# Shaping a minibinder against an ERCC4 domain-containing protein

A tyrosine near the target's N terminus stood out in this site, lying on a loop within reach of both the first and third helices of a 93-residue minibinder. The target was an ERCC4 domain-containing protein from Bacillota, possibly just one domain of it. Every structure and every verdict on binding here came from computation rather than experiment.

Target sequence: MVQLYKYSKSELDKILKTPVILIDTREQENIHITDYFDKKKIQYKEMKLDHGDYTFYIPKNEELGISRDLYFNDIVTVERKGSLEELSGNFCNGRARIEEEFTRKKGKMYLMVEGATYEDIVKHNYNTEYNPVSFIATLDTYEARYGIHTSFTSKAAAGNFIYHKFKYHLREYLKNGFVLN

Starting binder: GVKELFEEHDRIMLRFHDKYEATSDPAERERISEEVIVELRAIYKRISEEVARRGDPDIFAFYEQVLYRVRVYFKRRGNELLVKFMKEEIKKL

Modelled complex:
Amino acid sequence: MVQLYKYSKSELDKILKTPVILIDTREQENIHITDYFDKKKIQYKEMKLDHGDYTFYIPKNEELGISRDLYFNDIVTVERKGSLEELSGNFCNGRARIEEEFTRKKGKMYLMVEGATYEDIVKHNYNTEYNPVSFIATLDTYEARYGIHTSFTSKAAAGNFIYHKFKYHLREYLKNGFVLN
Amino acid sequence: GVKELFEEHDRIMLRFHDKYEATSDPAERERISEEVIVELRAIYKRISEEVARRGDPDIFAFYEQVLYRVRVYFKRRGNELLVKFMKEEIKKL
Repeated sequence: MVQLYKYSKSELDKILKTPVILIDTREQENIHITDYFDKKKIQYKEMKLDHGDYTFYIPKNEELGISRDLYFNDIVTVERKGSLEELSGNFCNGRARIEEEFTRKKGKMYLMVEGATYEDIVKHNYNTEYNPVSFIATLDTYEARYGIHTSFTSKAAAGNFIYHKFKYHLREYLKNGFVLN
Repeated sequence: GVKELFEEHDRIMLRFHDKYEATSDPAERERISEEVIVELRAIYKRISEEVARRGDPDIFAFYEQVLYRVRVYFKRRGNELLVKFMKEEIKKL
């Protein structure tokens, strides 16, 4: 696509303030995330999502050349796991369900694991019997097989993580223009 | 196919850009603008026919977005003739 259609810096800056974060209607115990969005004046609303817990859209804006509401559910999503115990349960007892979701996803998915580190898995600092080697192997397999990017963050930084992943995915989408695939 | 048509559209826009930016003469710019309208009208007819034939909503959404971006490009240059032309093309959607 030609550079002539690129957004100006001013247009890009304006568009980057327009995202509305979409929170899956089944998402729970996320007040620390919505408090962050409220504090930063980031718009959000609930919507049933086909995959992932968070995505976003940008609204139609004729002045900025956005022809319709643009949804990013097939481009970038975040799946939140509130603990290693929850994630362990998914891998042990919920594997078919989580793999079905990962098969269904499109685009980039970030698996955001709150309140934990990679080292916590290695040292078995979690309250399930799922052994560290199997746990890491499953995460690595899902990254290779489904393109899932696992990230570890504090609960306090979760809202920041979500917003900034979406902001910079949007920025790259806008900078690369319109690609017909 | 449809990708080839959009590549031809891009070549038309690049030729327009080069000619338009190479002069400051209002009469020459008007002539260049009238010439690109002829070229764009022809390619948009071909694109719209192919988009309709394909029936793919993603291809339609892409075409729609291209028209909106081209209108903004012309508006940025203060070219009301070409902005009006693009508004008419968008109305055909």

Each design was made from, and compared with, the best one so far, called the parent. All changes were to the binder.

## 1. L14->M

Binder L14, on helix 1, rested against target V2 and L4. Replacing it with methionine was predicted to leave binding about the same, so the parent stayed. Methionine touched the same residues, suggesting that either hydrophobic side chain fitted. Elsewhere, binder R71 gained a salt bridge to target E62, without evident benefit.

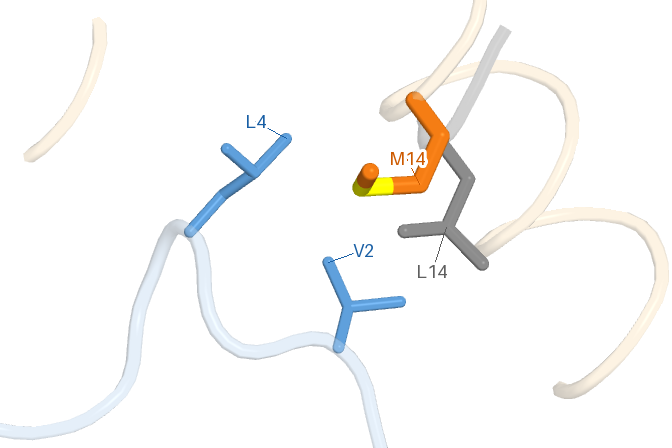
L14->M beside target V2 and L4, with the old side chain gray, the new one orange and target residues blue. Each close-up shows one of several predicted models, with close polar atoms joined by dashes; the text follows the consensus of the predictions, so the two can differ.

## 2. Q65->M + R69->K

On helix 3, Q65 hydrogen-bonded to target Y7, G65 and S67. Binder R69 bonded to the backbone of target Y5, K6 and L64 and formed a salt bridge with E11. The pair was predicted to weaken binding and was dropped. The binder could not be placed reliably. Losing glutamine's hydrogen-bonding amide was a plausible cause, though neither change was tested alone.

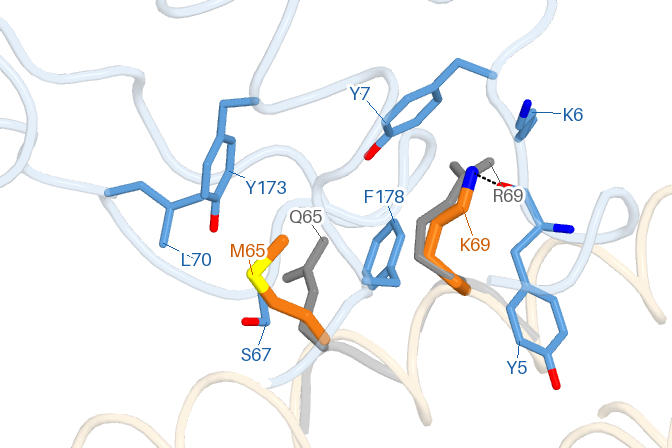
Q65->M + R69->K with target Y5, K6, Y7, S67 and F178.

## 3. D10->V + I59->F

Binder D10, on helix 1, touched target V2 and hydrogen-bonded to Y5, while I59, on helix 3, grazed target L180. These changes were predicted to impair binding and were not kept. No dependable complex emerged. Valine's poor fit in helices or phenylalanine's bulk might have contributed.

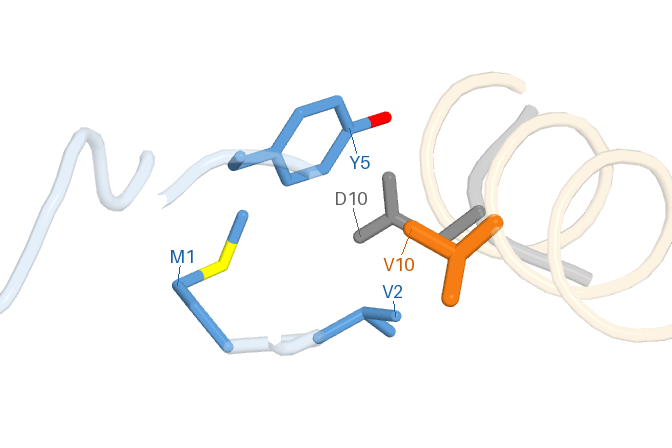
D10->V near target M1, V2 and Y5.

## 4. H9->L + F62->V

H9, on helix 1, lay against target Y5 and hydrogen-bonded to it. F62, on helix 3, covered target F178, V179 and L180. Weaker binding was predicted, and the parent remained. The binder's position was uncertain, but leucine could not supply the hydrogen bond, and valine probably offered too little surface for the hydrophobic patch.

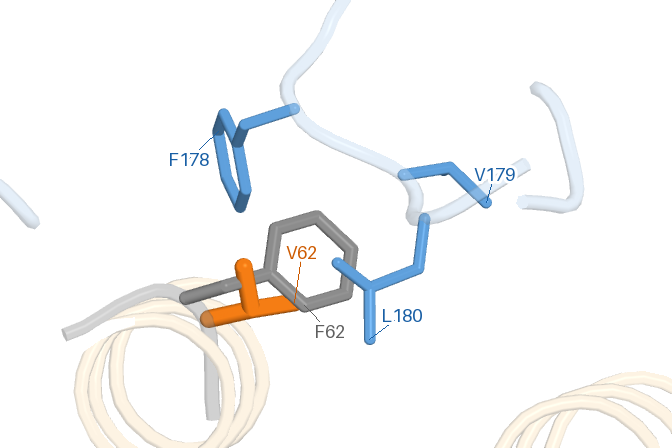
F62->V beside target F178, V179 and L180.

## 5. D10->L + F62->M

This design changed both D10, the partner of target V2 and Y5, and the F62 ring over target F178 to L180. The combination was predicted to weaken binding and was set aside. With no trustworthy arrangement to inspect, one possible explanation was that flexible methionine replaced a flat ring poorly, though leucine could equally have been responsible.

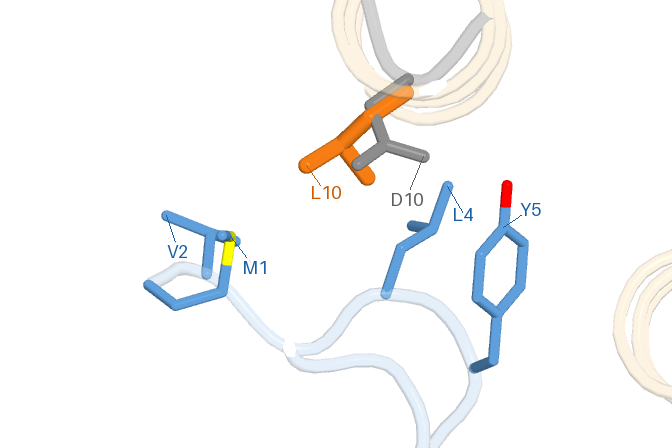
D10->L among target M1, V2, L4 and Y5.

## 6. K3->S + H9->L

K3, early in helix 1, only brushed target L180 and N181, whereas binder H9 bonded to target Y5. Together the changes were predicted to impair binding, so neither was retained. The binding geometry was unresolved. H9->L had now appeared in two unfavorable pairs, which cast suspicion on it without isolating its effect.

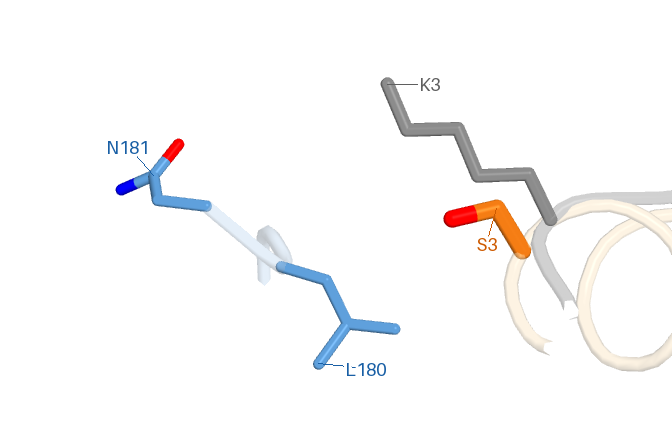
K3->S near target L180 and N181.

## 7. F62->R + V72->E

F62 sat on the target's hydrophobic C-terminal stretch, and V72, also on helix 3, skimmed target E11 and E62 to G65. The prediction was for weaker binding, leaving the parent in place. No reliable placement was found. Both new charges looked poorly matched, with arginine facing nonpolar side chains and glutamate approaching other glutamates.

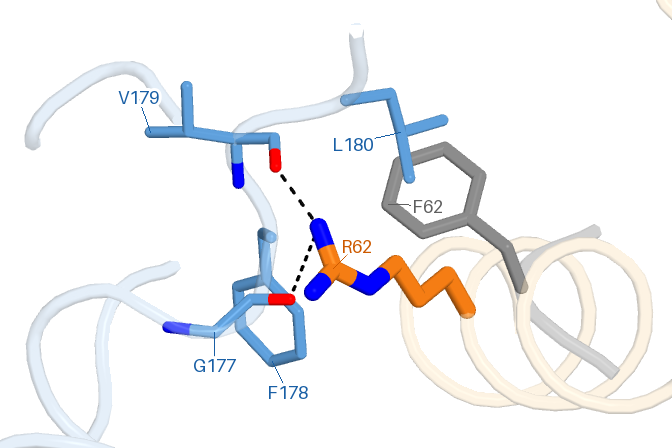
F62->R beside target G177, F178, V179 and L180.

## 8. D10->Y

Here D10, which touched target V2 and hydrogen-bonded to Y5, was changed alone. Predicted binding was essentially unchanged, and the tyrosine was not adopted. Its ring lay against target L4 and Y5, but binder H9 and M13 lost their packing against Y5, and binder Q65 lost its hydrogen bond to target Y7. Gains and losses may have cancelled.

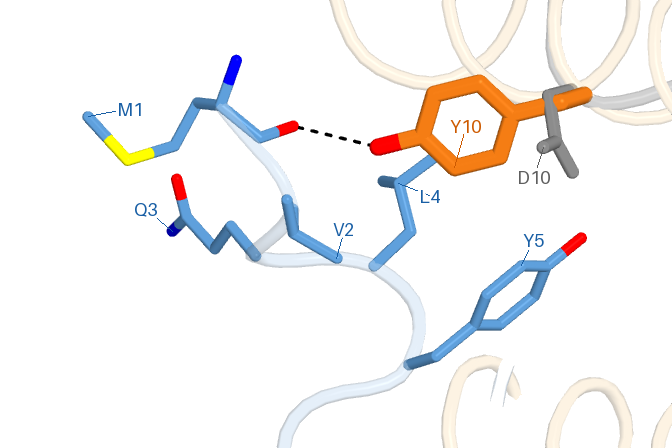
D10->Y along target M1 to Y5.

## 9. E64->S + R69->E

E64, on helix 3, touched target S67 and paired with target R68. Binder R69 paired with target E11 besides making its backbone bonds. This design was predicted to impair binding and was discarded. Its contacts could not be read with confidence. Removing one salt bridge while putting a negative charge near target E11 plausibly spoiled the electrostatic match.

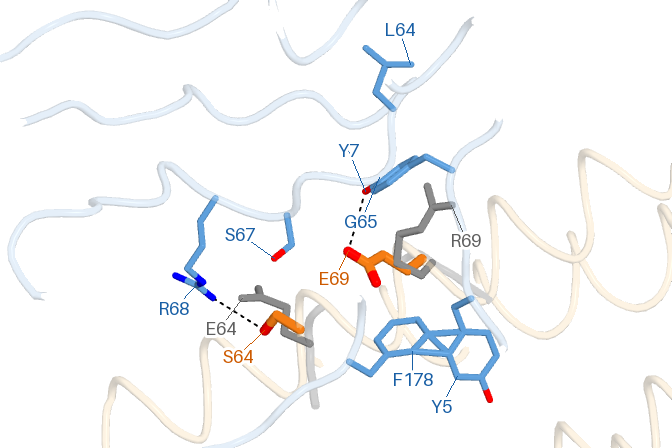
E64->S + R69->E with target Y5, Y7, S67, R68 and F178.

## 10. I59->T

Binder I59 made only glancing contact with target L180. Threonine made no appreciable difference to predicted binding, and the parent stood. The new residue touched L180 just as lightly, suggesting that this parent depended little on the position.

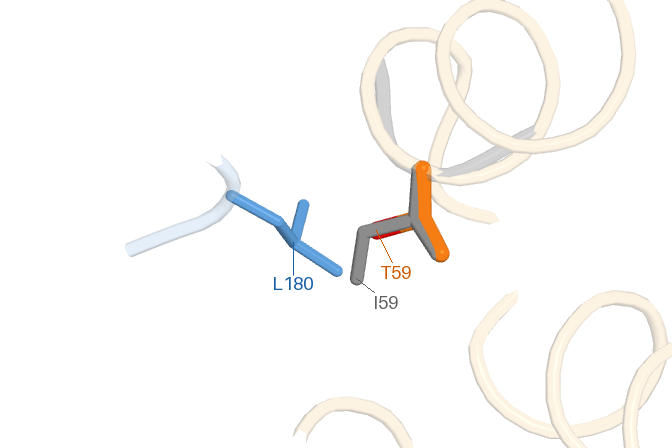
I59->T next to target L180.

## 11. L14->E + R69->N

L14 leaned on target V2 and L4. Binder R69, alongside its polar bonds, lay against target Y5, Y7, G65 and F178. The pair was predicted to strengthen binding, and this design became the parent.

Binder E14 kept only the contact with target V2, N69 scarcely reached the target, and binder Y68 gained contact with target I66. These contacts did not readily explain the gain. A shorter residue at 69 may have let helix 3 settle better, but neither change could be credited alone.

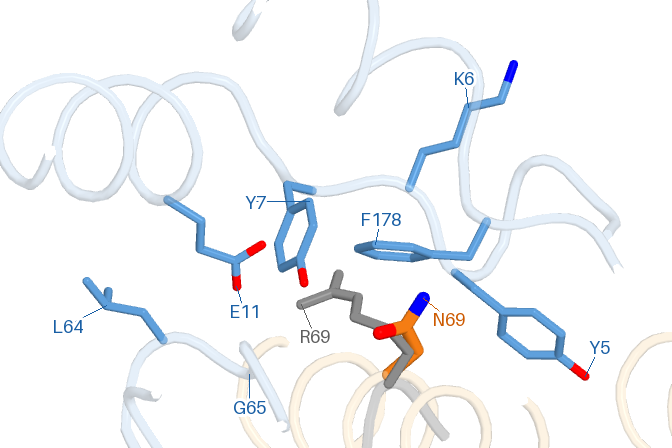
R69->N among target Y5, K6, Y7, E11, L64, G65 and F178.

## 12. I59->L + E64->V

In the new parent, I59 rested against target L180, and E64 still met target S67 and R68. Changing both was predicted to weaken binding greatly, and the parent was kept.

Binder L59 had no steady target contact, and V64 lost the salt bridge. Helix 1 also lost packing against target V2 and Y5. New contacts, including bonds from binder Y68 and R71 to target E62, apparently did not compensate. As in design 9, losing the acid at 64 was a possible cause.

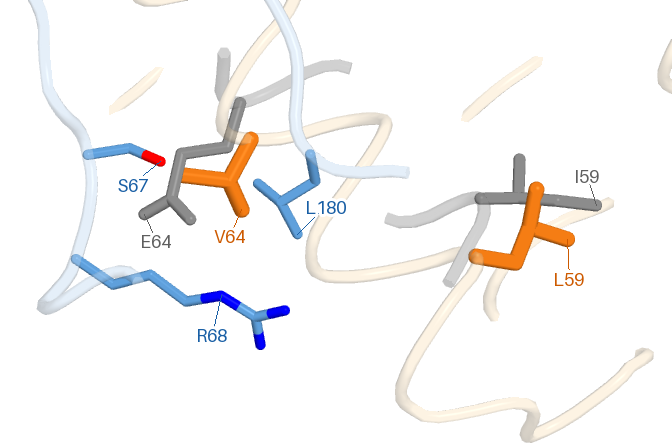
I59->L + E64->V with target S67, R68 and L180.

## 13. F62->Y

This change added a hydroxyl to the ring covering target F178, V179 and L180. It was predicted to improve binding and was carried forward. Tyrosine preserved those contacts, and binder N69 gained a hydrogen bond to the backbone of target Y5. Keeping the ring probably maintained the hydrophobic fit, while the hydroxyl, which had no evident bonding partner, may have helped indirectly.

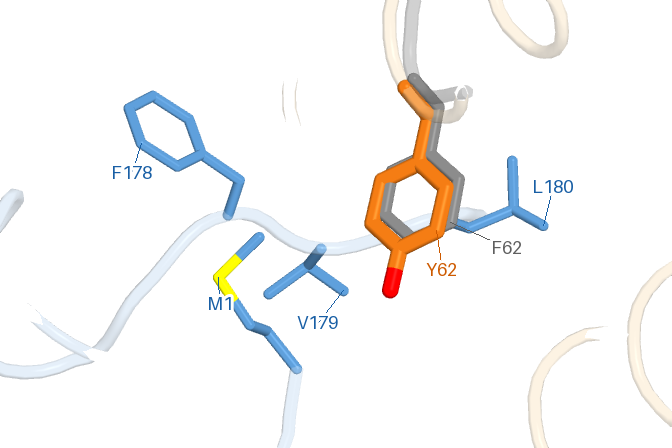
F62->Y with target M1, F178, V179 and L180.

## 14. Y68->G

Binder Y68, on helix 3, spread across target E62, G65, I66 and S67. Glycine was predicted to impair binding severely and was rejected. The binder no longer had a well-defined position on the target. Removing the ring probably cost a broad contact surface, and glycine may also have loosened the helix.

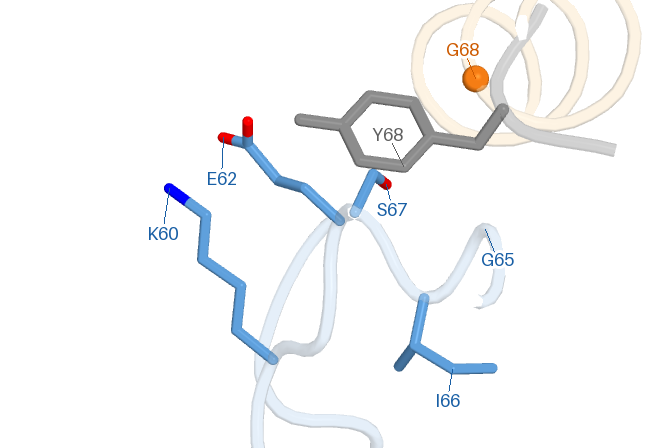
Y68->G beside target K60, E62, G65, I66 and S67.

## 15. N69->Y + Y73->L

N69 touched target M1 and Y5 and bonded to the Y5 backbone. One helical turn along, binder Y73 lay against target L4 and Y5. Much weaker binding was predicted, so neither change was kept.

Binder Y69 contacted target L4 through Y7 and bonded to the L4 and K6 backbone, while L73 retained only target L4. Binder H9 and M13 lost their hold on target Y5. The larger ring may have crowded helix 1 away from it, although losing Y73 could also have mattered.

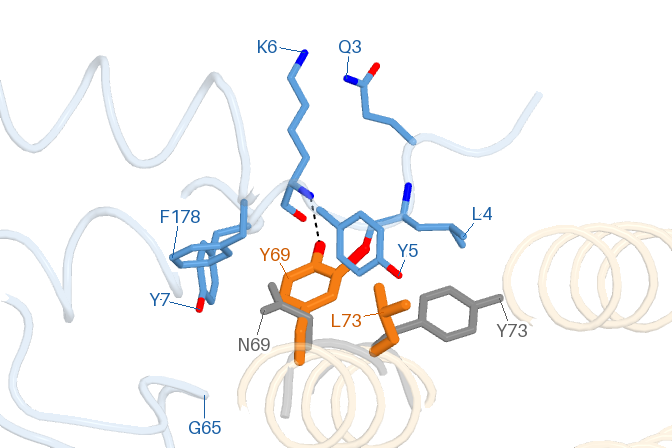
N69->Y + Y73->L with target L4, Y5, K6, Y7, G65 and F178.

## The resulting binder

Design 13 was the best overall. It carried L14->E + F62->Y + R69->N, had a confidently modelled interface, and was predicted to bind far better than the starting binder.

Final sequence: GVKELFEEHDRIMERFHDKYEATSDPAERERISEEVIVELRAIYKRISEEVARRGDPDIFAYYEQVLYNVRVYFKRRGNELLVKFMKEEIKKL

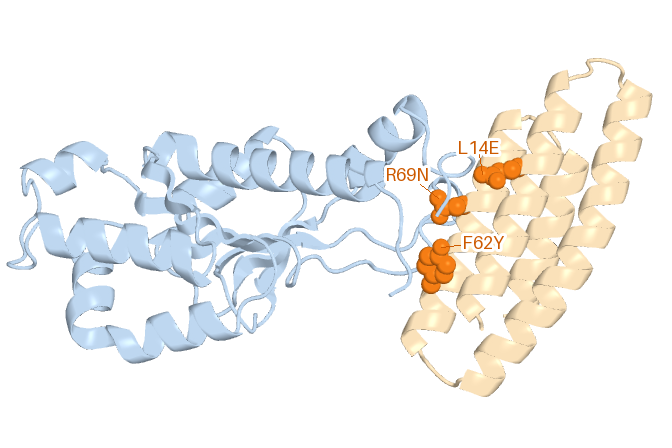
The final complex, with the target pale blue, the binder pale orange and side chains that differ from the start as orange spheres.

## What the predictions favored

The clearest preferences, each supported by a single change, were for tyrosine at binder 62, over target F178 to L180, and at 68, across target G65 to S67. Around target Y5, the favored arrangement used binder H9, D10, M13, V70 and Y73, with a compact, polar asparagine at 69 that arrived together with E14. Binder Q65 supplied hydrogen bonds, while E64, K75 and R76 complemented the charges of target R68, E63 and E11, respectively. Positions 10, 14 and 59 each tolerated a single substitution in the starting binder.

The predictions argued most directly against glycine at 68. Paired changes also cautioned, less conclusively, against nonaromatic residues at 62, acids facing target E11, loss of the acid at 64 or the hydrogen-bonding groups at 9 and 65, and a bulky ring at 69.